# A nanobody on the strands and loops of a DUF4258 domain

The surface covered by this nanobody was a strand face bordered by an acidic loop and a short helical stretch. It belonged to a DUF4258 domain-containing protein from Planctomycetia.

Target sequence: MRHRFLWDDEPDIGNVDHIAEHGLTTDDVESAFEDIQKHTTSRSSGRPAIWGVTDDGRMIFVAYEVIDKDENLIYVHTAFEKESD

Starting nanobody: EVQLVESGGGVVQPGGSLRLSCAASGSSISKAIMAWYRQAPGKQRELVALIMRNGLTYSADSVKGRFTISRVNAKDTVYLQMNSLRPEDTALYYCYMIPREGSPSFTYWGQGTLVTVSS

Backbone model:
């Protein structure tokens, strides 16, 4: 089942600008949900999270919440690329 | 500290109407996504309606056409107008706030207001 995304593009305070601070677009995040490697939990918030691979091969962490379970609608709180050692 | 206080719940007959209010303090709702959720006994909490910062709304299919979410930013208050109430709408109704994004990511719940739809 495909995920639906609630993207908030309000400058500075919405989730679009927040993930952009980490060099990620909404397309990056949506593509990672099509290639989930691991389901996990965000340590800082306890929210559901994934590790997924973007279309261009980057491994990213995405923490989100389920807004409407029946419609598979989610709100992404943060996303960032896996750090190299 | 952000606090959300719901009010307006009560007992109403099927077909009746209620208006719920959620007063926010400690933060302006103008910079927040606001929502109403509900939880009936023995069921999972579910979305009822959500309103974006720009006024766009989303409603769950089960209440579409009967419930309307609105906001008055100058009062820091969000409302849920509930019409054509049914017994299955009986639940504890919670106000929910997604403020600006940050690290850590905070969201806030109210204490809930009880709506009972009974003949």
């Amino acid at each position: 089942m495909r995920h639906r995304f609630l993207w908030d593009d309000e400058p500075d305070i919405g989730n679009v600008d927040h993930i952009a601070e980490h060099g990620l677009t909404t397309d990056d995040v949506e593509s990672a949900f099509e290639d989930i490697q691991k389901h996990t939990t965000s340590r800082s918030s306890g929210r559901p999270a994934i590790w997924g691979v973007t279309d261009d091969g980057r491994m990213i962490f995405v923490a989100y919440e389920v807004i409407d379970k029946d419609e598979n609608l989610i709100y992404v709180h943060t996303a960032f690329e896996k750090e190299s050692d | 500290e952000v606090q959300l206080v719901e009010s307006g719940g009560g007992v109403v007959q099927p077909g009746g109407s209620l208006r719920l209010s959620c007063a926010a303090s400690g933060s302006s709702i103008s910079k927040a996504i606001m929502a109403w959720y509900r939880q009936a006994p023995g069921k999972q909490r579910e979305l009822v309606a959500l309103i974006m910062r720009n006024g766009l709304t989303y409603s769950a299919d089960s209440v579409k056409g009967r419930f309307t979410i609105s906001r008055v930013n100058a009062k820091d208050t969000v409302y849920l107008q509930m019409n054509s109430l049914r017994p299955e709408d009986t639940a504890l109704y919670y106000c929910y706030m997604i403020p600006r994004e940050g690290s850590p990511s905070f969201t806030y719940w109210g204490q809930g207001t009880l709506v009972t739809v009974s003949s």

Numbering runs sequentially along each chain and follows no antibody scheme. All structures and outcomes here are model predictions, untested by experiment.

At the start, the binder's CDR2 lay against target L6, the loop carrying D8, E10 and I13, and the strand residues D68 and L73. CDR3 reached target I13, H18, E65, Y75 and H77, while the framework rested on target I67. Each mutant was built on the running best and compared with it.

## CDR2 and the acidic loop

Once R53I was introduced, the nanobody became a tighter predicted binder, and this mutant became the running best. Arginine had formed a salt bridge with target D8. Isoleucine kept the packing on target E10 and I13 and hydrogen-bonded to D8 through its backbone, as binder N54 now did too. A close fit to this loop apparently mattered more than pairing its charge.

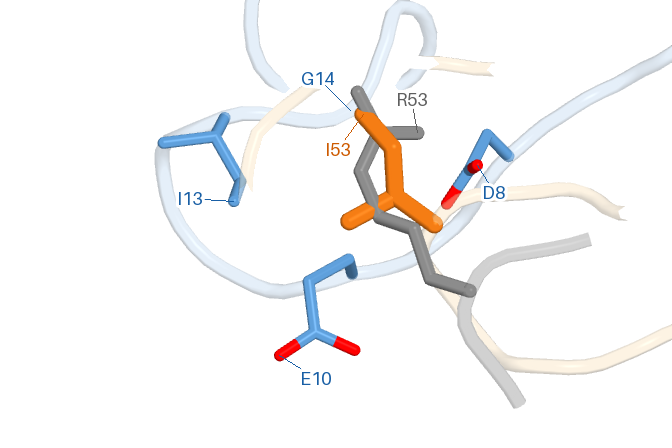
R53I beside target D8, E10 and I13, with the old side chain in gray, the new one in orange and target residues in blue. Each close-up shows one of several predicted models, with close polar atoms joined by dashes; the text follows the consensus of the predictions, so the two can differ.

The Y58F+R100S variant, modelled with the target, seemed no different as a binder and was not kept. Phenylalanine lay on target L6 where tyrosine had touched L73. Serine largely gave up the arginine's packing and hydrogen bonds at target I13 and H18. Either those contacts were dispensable here or the substitutions offset each other.

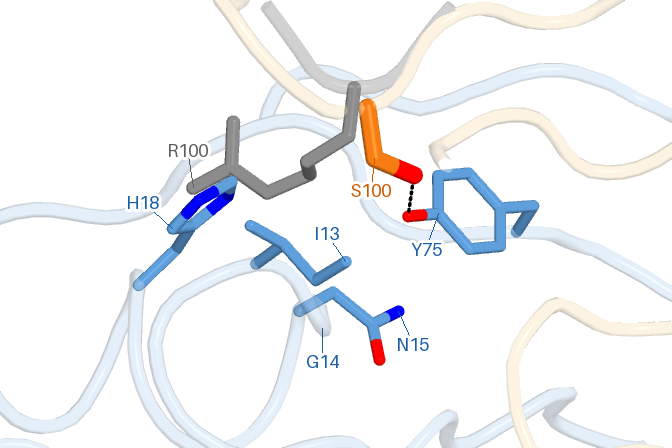
R100S near target I13, N15, H18 and Y75.

The N54R+Y58G substitutions sharply reduced predicted affinity, leaving no reliable pose. Binder N54 had hydrogen-bonded to target D8 and D9, and Y58 had covered target L73. Arginine might seem suited to an acidic loop, but its effect could not be separated from the loss of the aromatic ring.

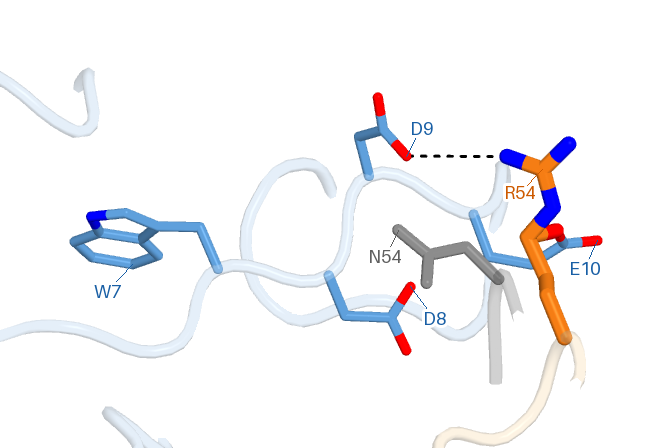
N54R beside target W7, D8, D9 and E10.

In terms of predicted binding, N54G alone made the nanobody inferior to the running best. Glycine only grazed the loop, losing the hydrogen bonds to target D8 and D9, and binder I53 slipped off target E10. The asparagine probably both engaged the loop and steadied the CDR2 turn.

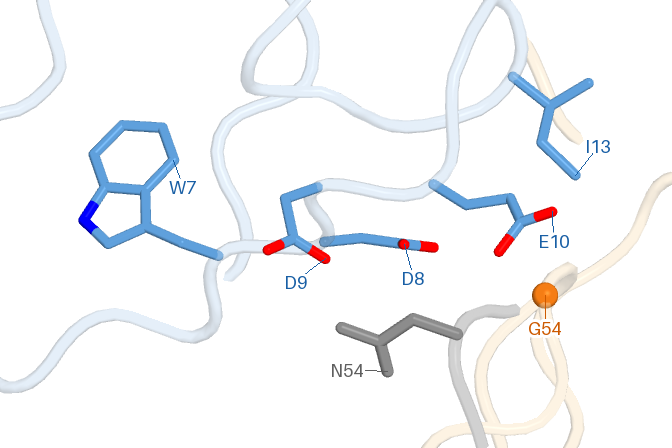
N54G with target D8, D9, E10 and I13.

Binding was modelled for M52L, which helped and was carried forward. Methionine had rested on target L6, W7 and D8, whereas leucine sat between D8 and Y75. Binder R100 lost a hydrogen bond to the target I13 backbone, so the gain may have come from a less flexible side chain fitting the gap neatly.

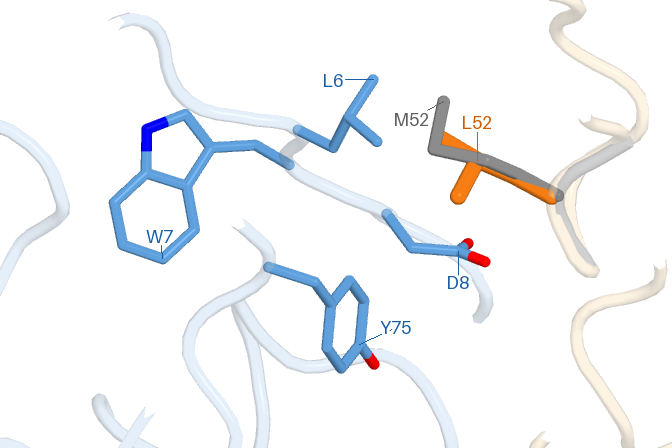
M52L among target L6, W7, D8 and Y75.

Set against the running best, L52A+I53T was a far weaker predicted binder. Alanine no longer reached target Y75 and hardly met D8. Threonine preserved the isoleucine's contacts and added a hydrogen bond to D8, but binder N54 lost its backbone bond there. A void at position 52 was a plausible cause, though neither substitution was tried alone.

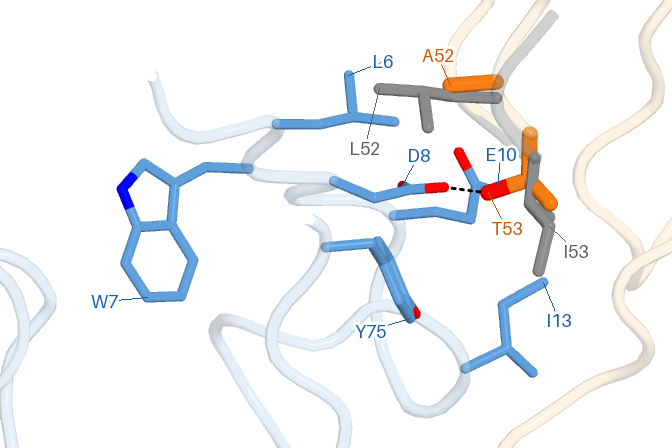
L52A+I53T against target L6, D8, E10, I13 and Y75.

With L52D+I98K introduced, the nanobody became a much weaker predicted binder, with no dependable pose. Binder L52 had packed on target D8 and Y75, and I98 on target E65. Both nonpolar side chains were replaced by charges that would be costly to bury, and the aspartate would also have faced the like charge of D8.

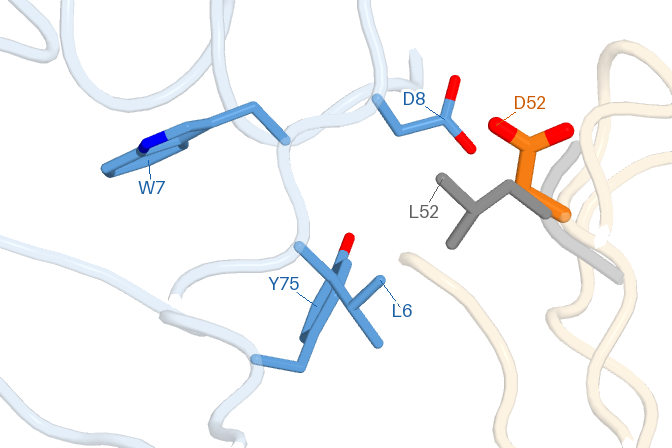
L52D laid onto the earlier design's pose, near target L6, D8 and Y75.

## The strand face and CDR3

The modelled Y58M+T107R complex suggested a far weaker binder. Methionine touched target L6 and L73 but lacked the hydrogen bond that tyrosine then made to target R4. Binder T107 had only brushed target R47 and E65, and arginine found no lasting partner. Losing the ring may have mattered, although the arginine could also have contributed.

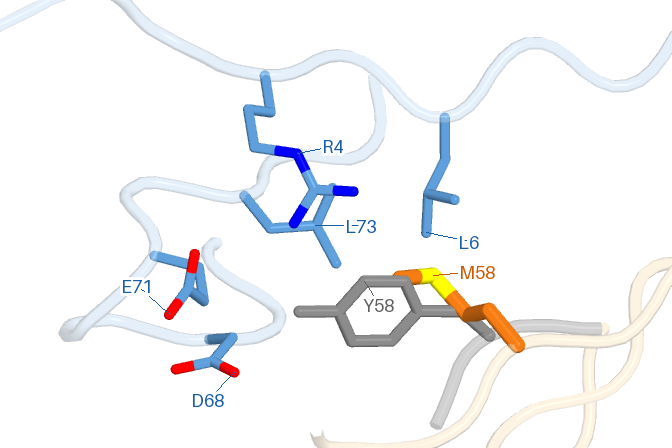
Y58M among target R4, L6, D68 and L73.

The I33V+S105D substitutions enhanced predicted affinity, and both entered the running best. Valine in CDR1 still packed on target Y75. Serine had scarcely reached target R47, whereas aspartate lay against S44 and S45 and bonded to R47 through its backbone. A small polar acid seemed to suit this serine-rich edge, though the credit belonged to the pair.

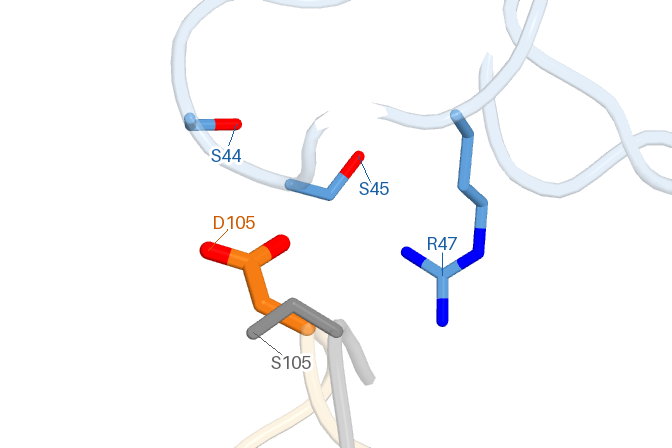
S105D beside target S44, S45 and R47.

For predicted binding, L52V+I98R left the nanobody far inferior to the running best, and no convincing pose emerged. Binder L52 had packed on target D8, and I98 on target Y75. Valine shortened the first side chain, while arginine put a long cation near target R47. Either could have disrupted the interface.

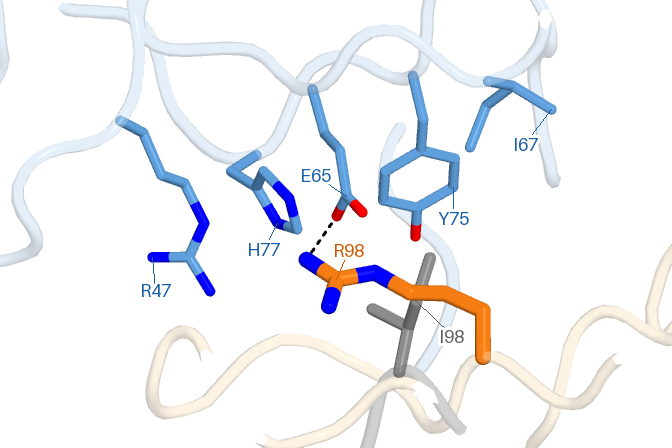
I98R with target R47, E65, Y75 and H77.

Y96H hurt binding in the model. Histidine retained a hydrogen bond to target E65 but lost the tyrosine's packing against it. Elsewhere, binder Y58 and R100 lost hydrogen bonds to target D68 and Y75, respectively. The larger ring evidently offered something that a hydrogen bond alone did not.

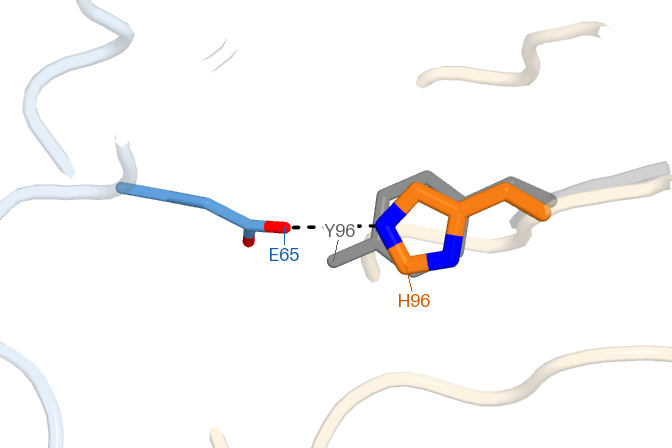
Y96H beside target E65.

Compared with the running best, R100L+P104E was predicted to bind much more weakly. Arginine had hydrogen-bonded to target Y75 and the backbones of I13 and H77, while leucine merely packed on Y75. Glutamate, replacing a proline with little contact, gained a backbone bond to target R47. Since R100S had been tolerated in an earlier pairing, the lost arginine was not necessarily the whole explanation.

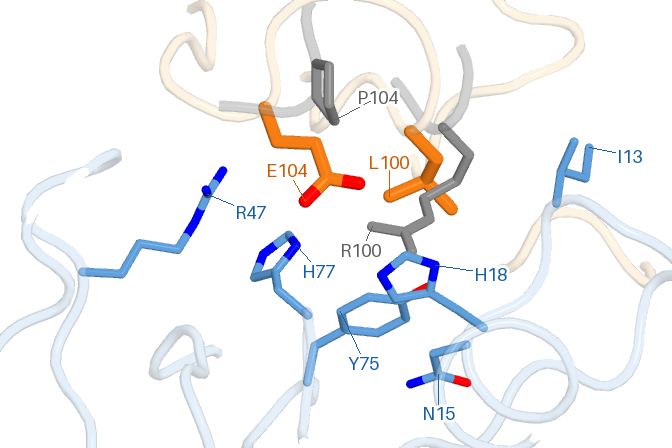
R100L+P104E near target I13, H18, R47, Y75 and H77.

## Packing in the centre and at the rim

Once L52I was introduced, the nanobody became a far weaker predicted binder. Isoleucine kept the leucine's contact with target D8 and even added L6, but binder N54 stopped packing on target D8 and E10. Branching next to the backbone, which neither leucine nor methionine has, probably disturbed the CDR2 turn.

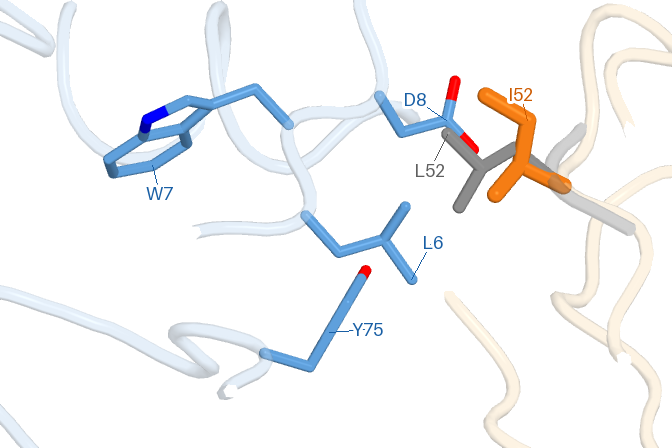
L52I among target L6, W7, D8 and Y75.

The I29V+P104I variant appeared to be a stronger binder in the model and became the running best. Binder position 29 made no sustained target contact with either residue. Isoleucine at 104 packed on target H18 and made a backbone hydrogen bond to R47, which proline, lacking an amide hydrogen, could not have donated. This was the likelier source of the gain, though it was not isolated.

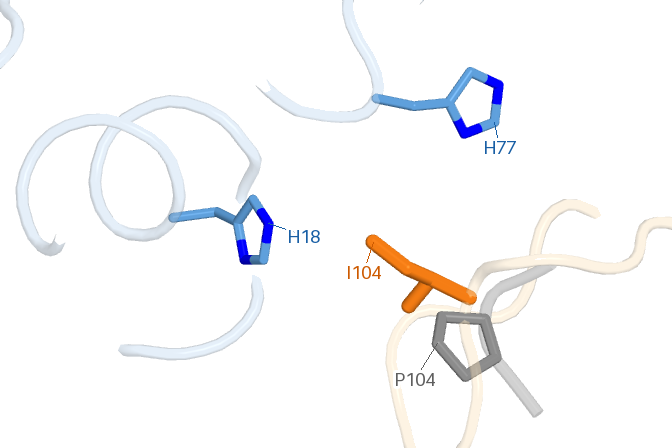
P104I beside target H18 and H77.

The Y58V+I98N substitutions greatly reduced predicted affinity. Valine lost the tyrosine's hydrogen bond to target D68 and most of its contact with L73, while asparagine gave up the isoleucine's packing on target Y75. Binder D105 also came away from target S44. Both substitutions presumably left the strand face poorly covered.

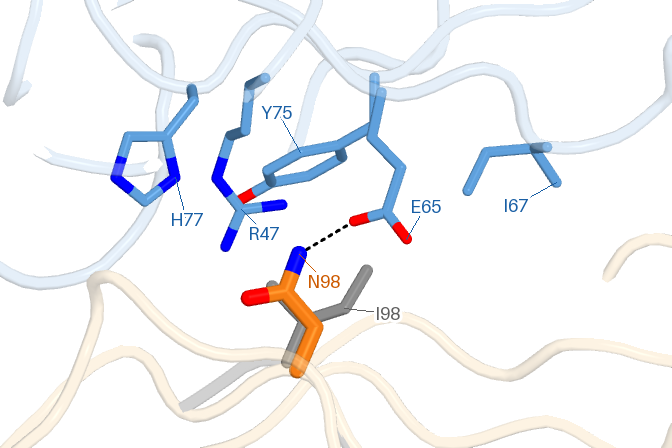
I98N near target R47, E65, I67 and Y75.

In predicted binding, N54W+Y58R fell far below the running best and yielded no trustworthy pose. Tryptophan put a bulky ring where asparagine had fitted against target D8, D9 and E10. Arginine replaced the tyrosine that spanned target D68 and L73. Crowding at the loop, loss of aromatic packing, or both could have been responsible.

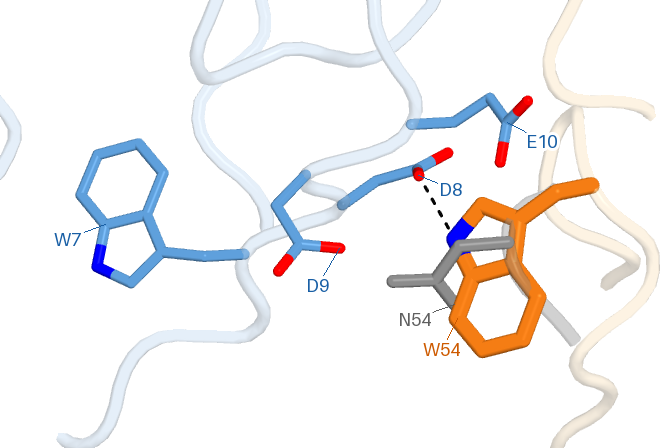
N54W beside target W7, D8, D9 and E10.

Binding was computed for P99L, which neither helped nor hurt and was not retained. Neither side chain held a steady contact with the target. Neighbouring contacts shuffled, with binder I98 gaining target H77 and R100 losing target Y75, apparently to little net effect.

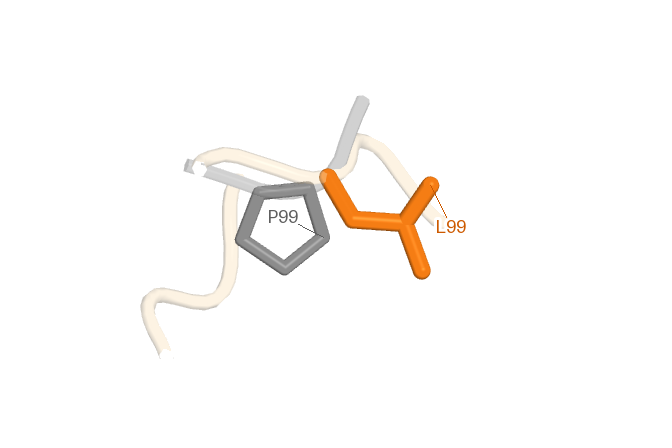
P99L, with no target residue close enough to be drawn.

Against the running best, L50Y+Y96R was a much weaker predicted binder. Tyrosine at 50 kept target L6 but lost the leucine's contact with I67. Arginine at 96 turned the hydrogen bond to target E65 into a salt bridge and bonded to the V66 backbone. However, the pose shifted and binder I98 left target Y75, suggesting that the new side chains did not fit the original arrangement.

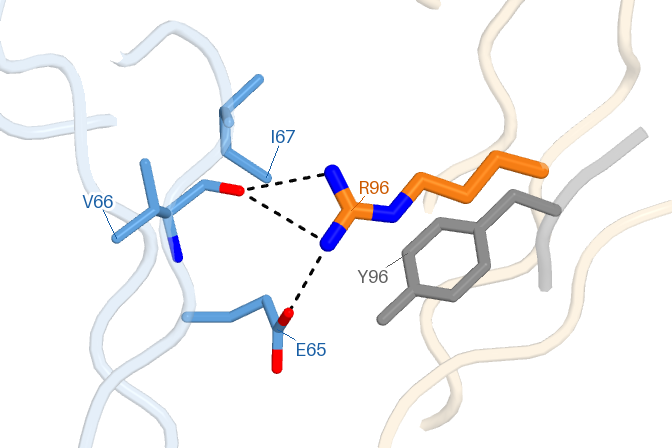
Y96R beside target E65, V66 and I67.

## What this target wants from a binder

The best design overall carried I29V+I33V+M52L+R53I+P104I+S105D. It was predicted to bind far better than the starting nanobody, and its interface was modelled with confidence.

Final nanobody: EVQLVESGGGVVQPGGSLRLSCAASGSSVSKAVMAWYRQAPGKQRELVALILINGLTYSADSVKGRFTISRVNAKDTVYLQMNSLRPEDTALYYCYMIPREGSIDFTYWGQGTLVTVSS

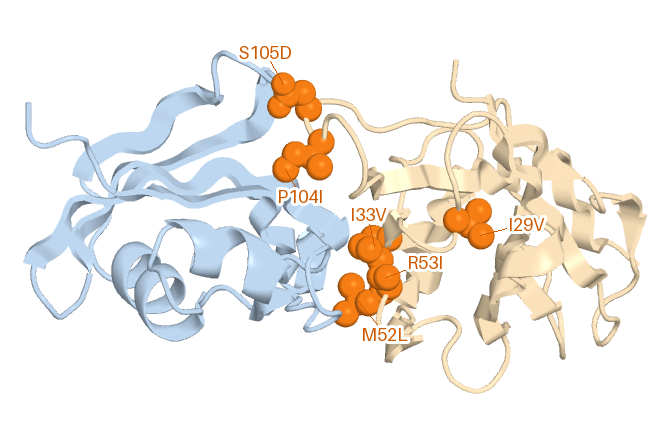
The whole final complex, with the target in pale blue, the binder in pale orange and side chains that differ from the start as orange spheres.

At the acidic loop, the predictions favored a precisely shaped CDR2: leucine at binder position 52 against target D8, isoleucine at 53 against E10 and I13, and asparagine at 54 bonding to D8 and D9. On the strand face, they favored keeping binder L50 on target L6 and I67, Y96 on E65, and I98 on Y75. An aromatic ring at binder 58, near target D68 and L73, also seemed preferable, although that position and 50 and 98 were only changed in pairs.

At the rim, the favored design placed binder I104 on target H18 and D105 against target S44 and S45. Binder R100 bridged target I13, Y75 and H77 but was not shown to be essential, and position 99 tolerated leucine.

The predictions argued most directly against isoleucine at binder 52, glycine at 54 and histidine at 96. Paired mutants also cautioned against shrinking 52, removing the ring at 58, or putting polar or charged side chains at 98. Above all, they favored close packing and backbone hydrogen bonds over adding positive charge simply because the target surface was acidic.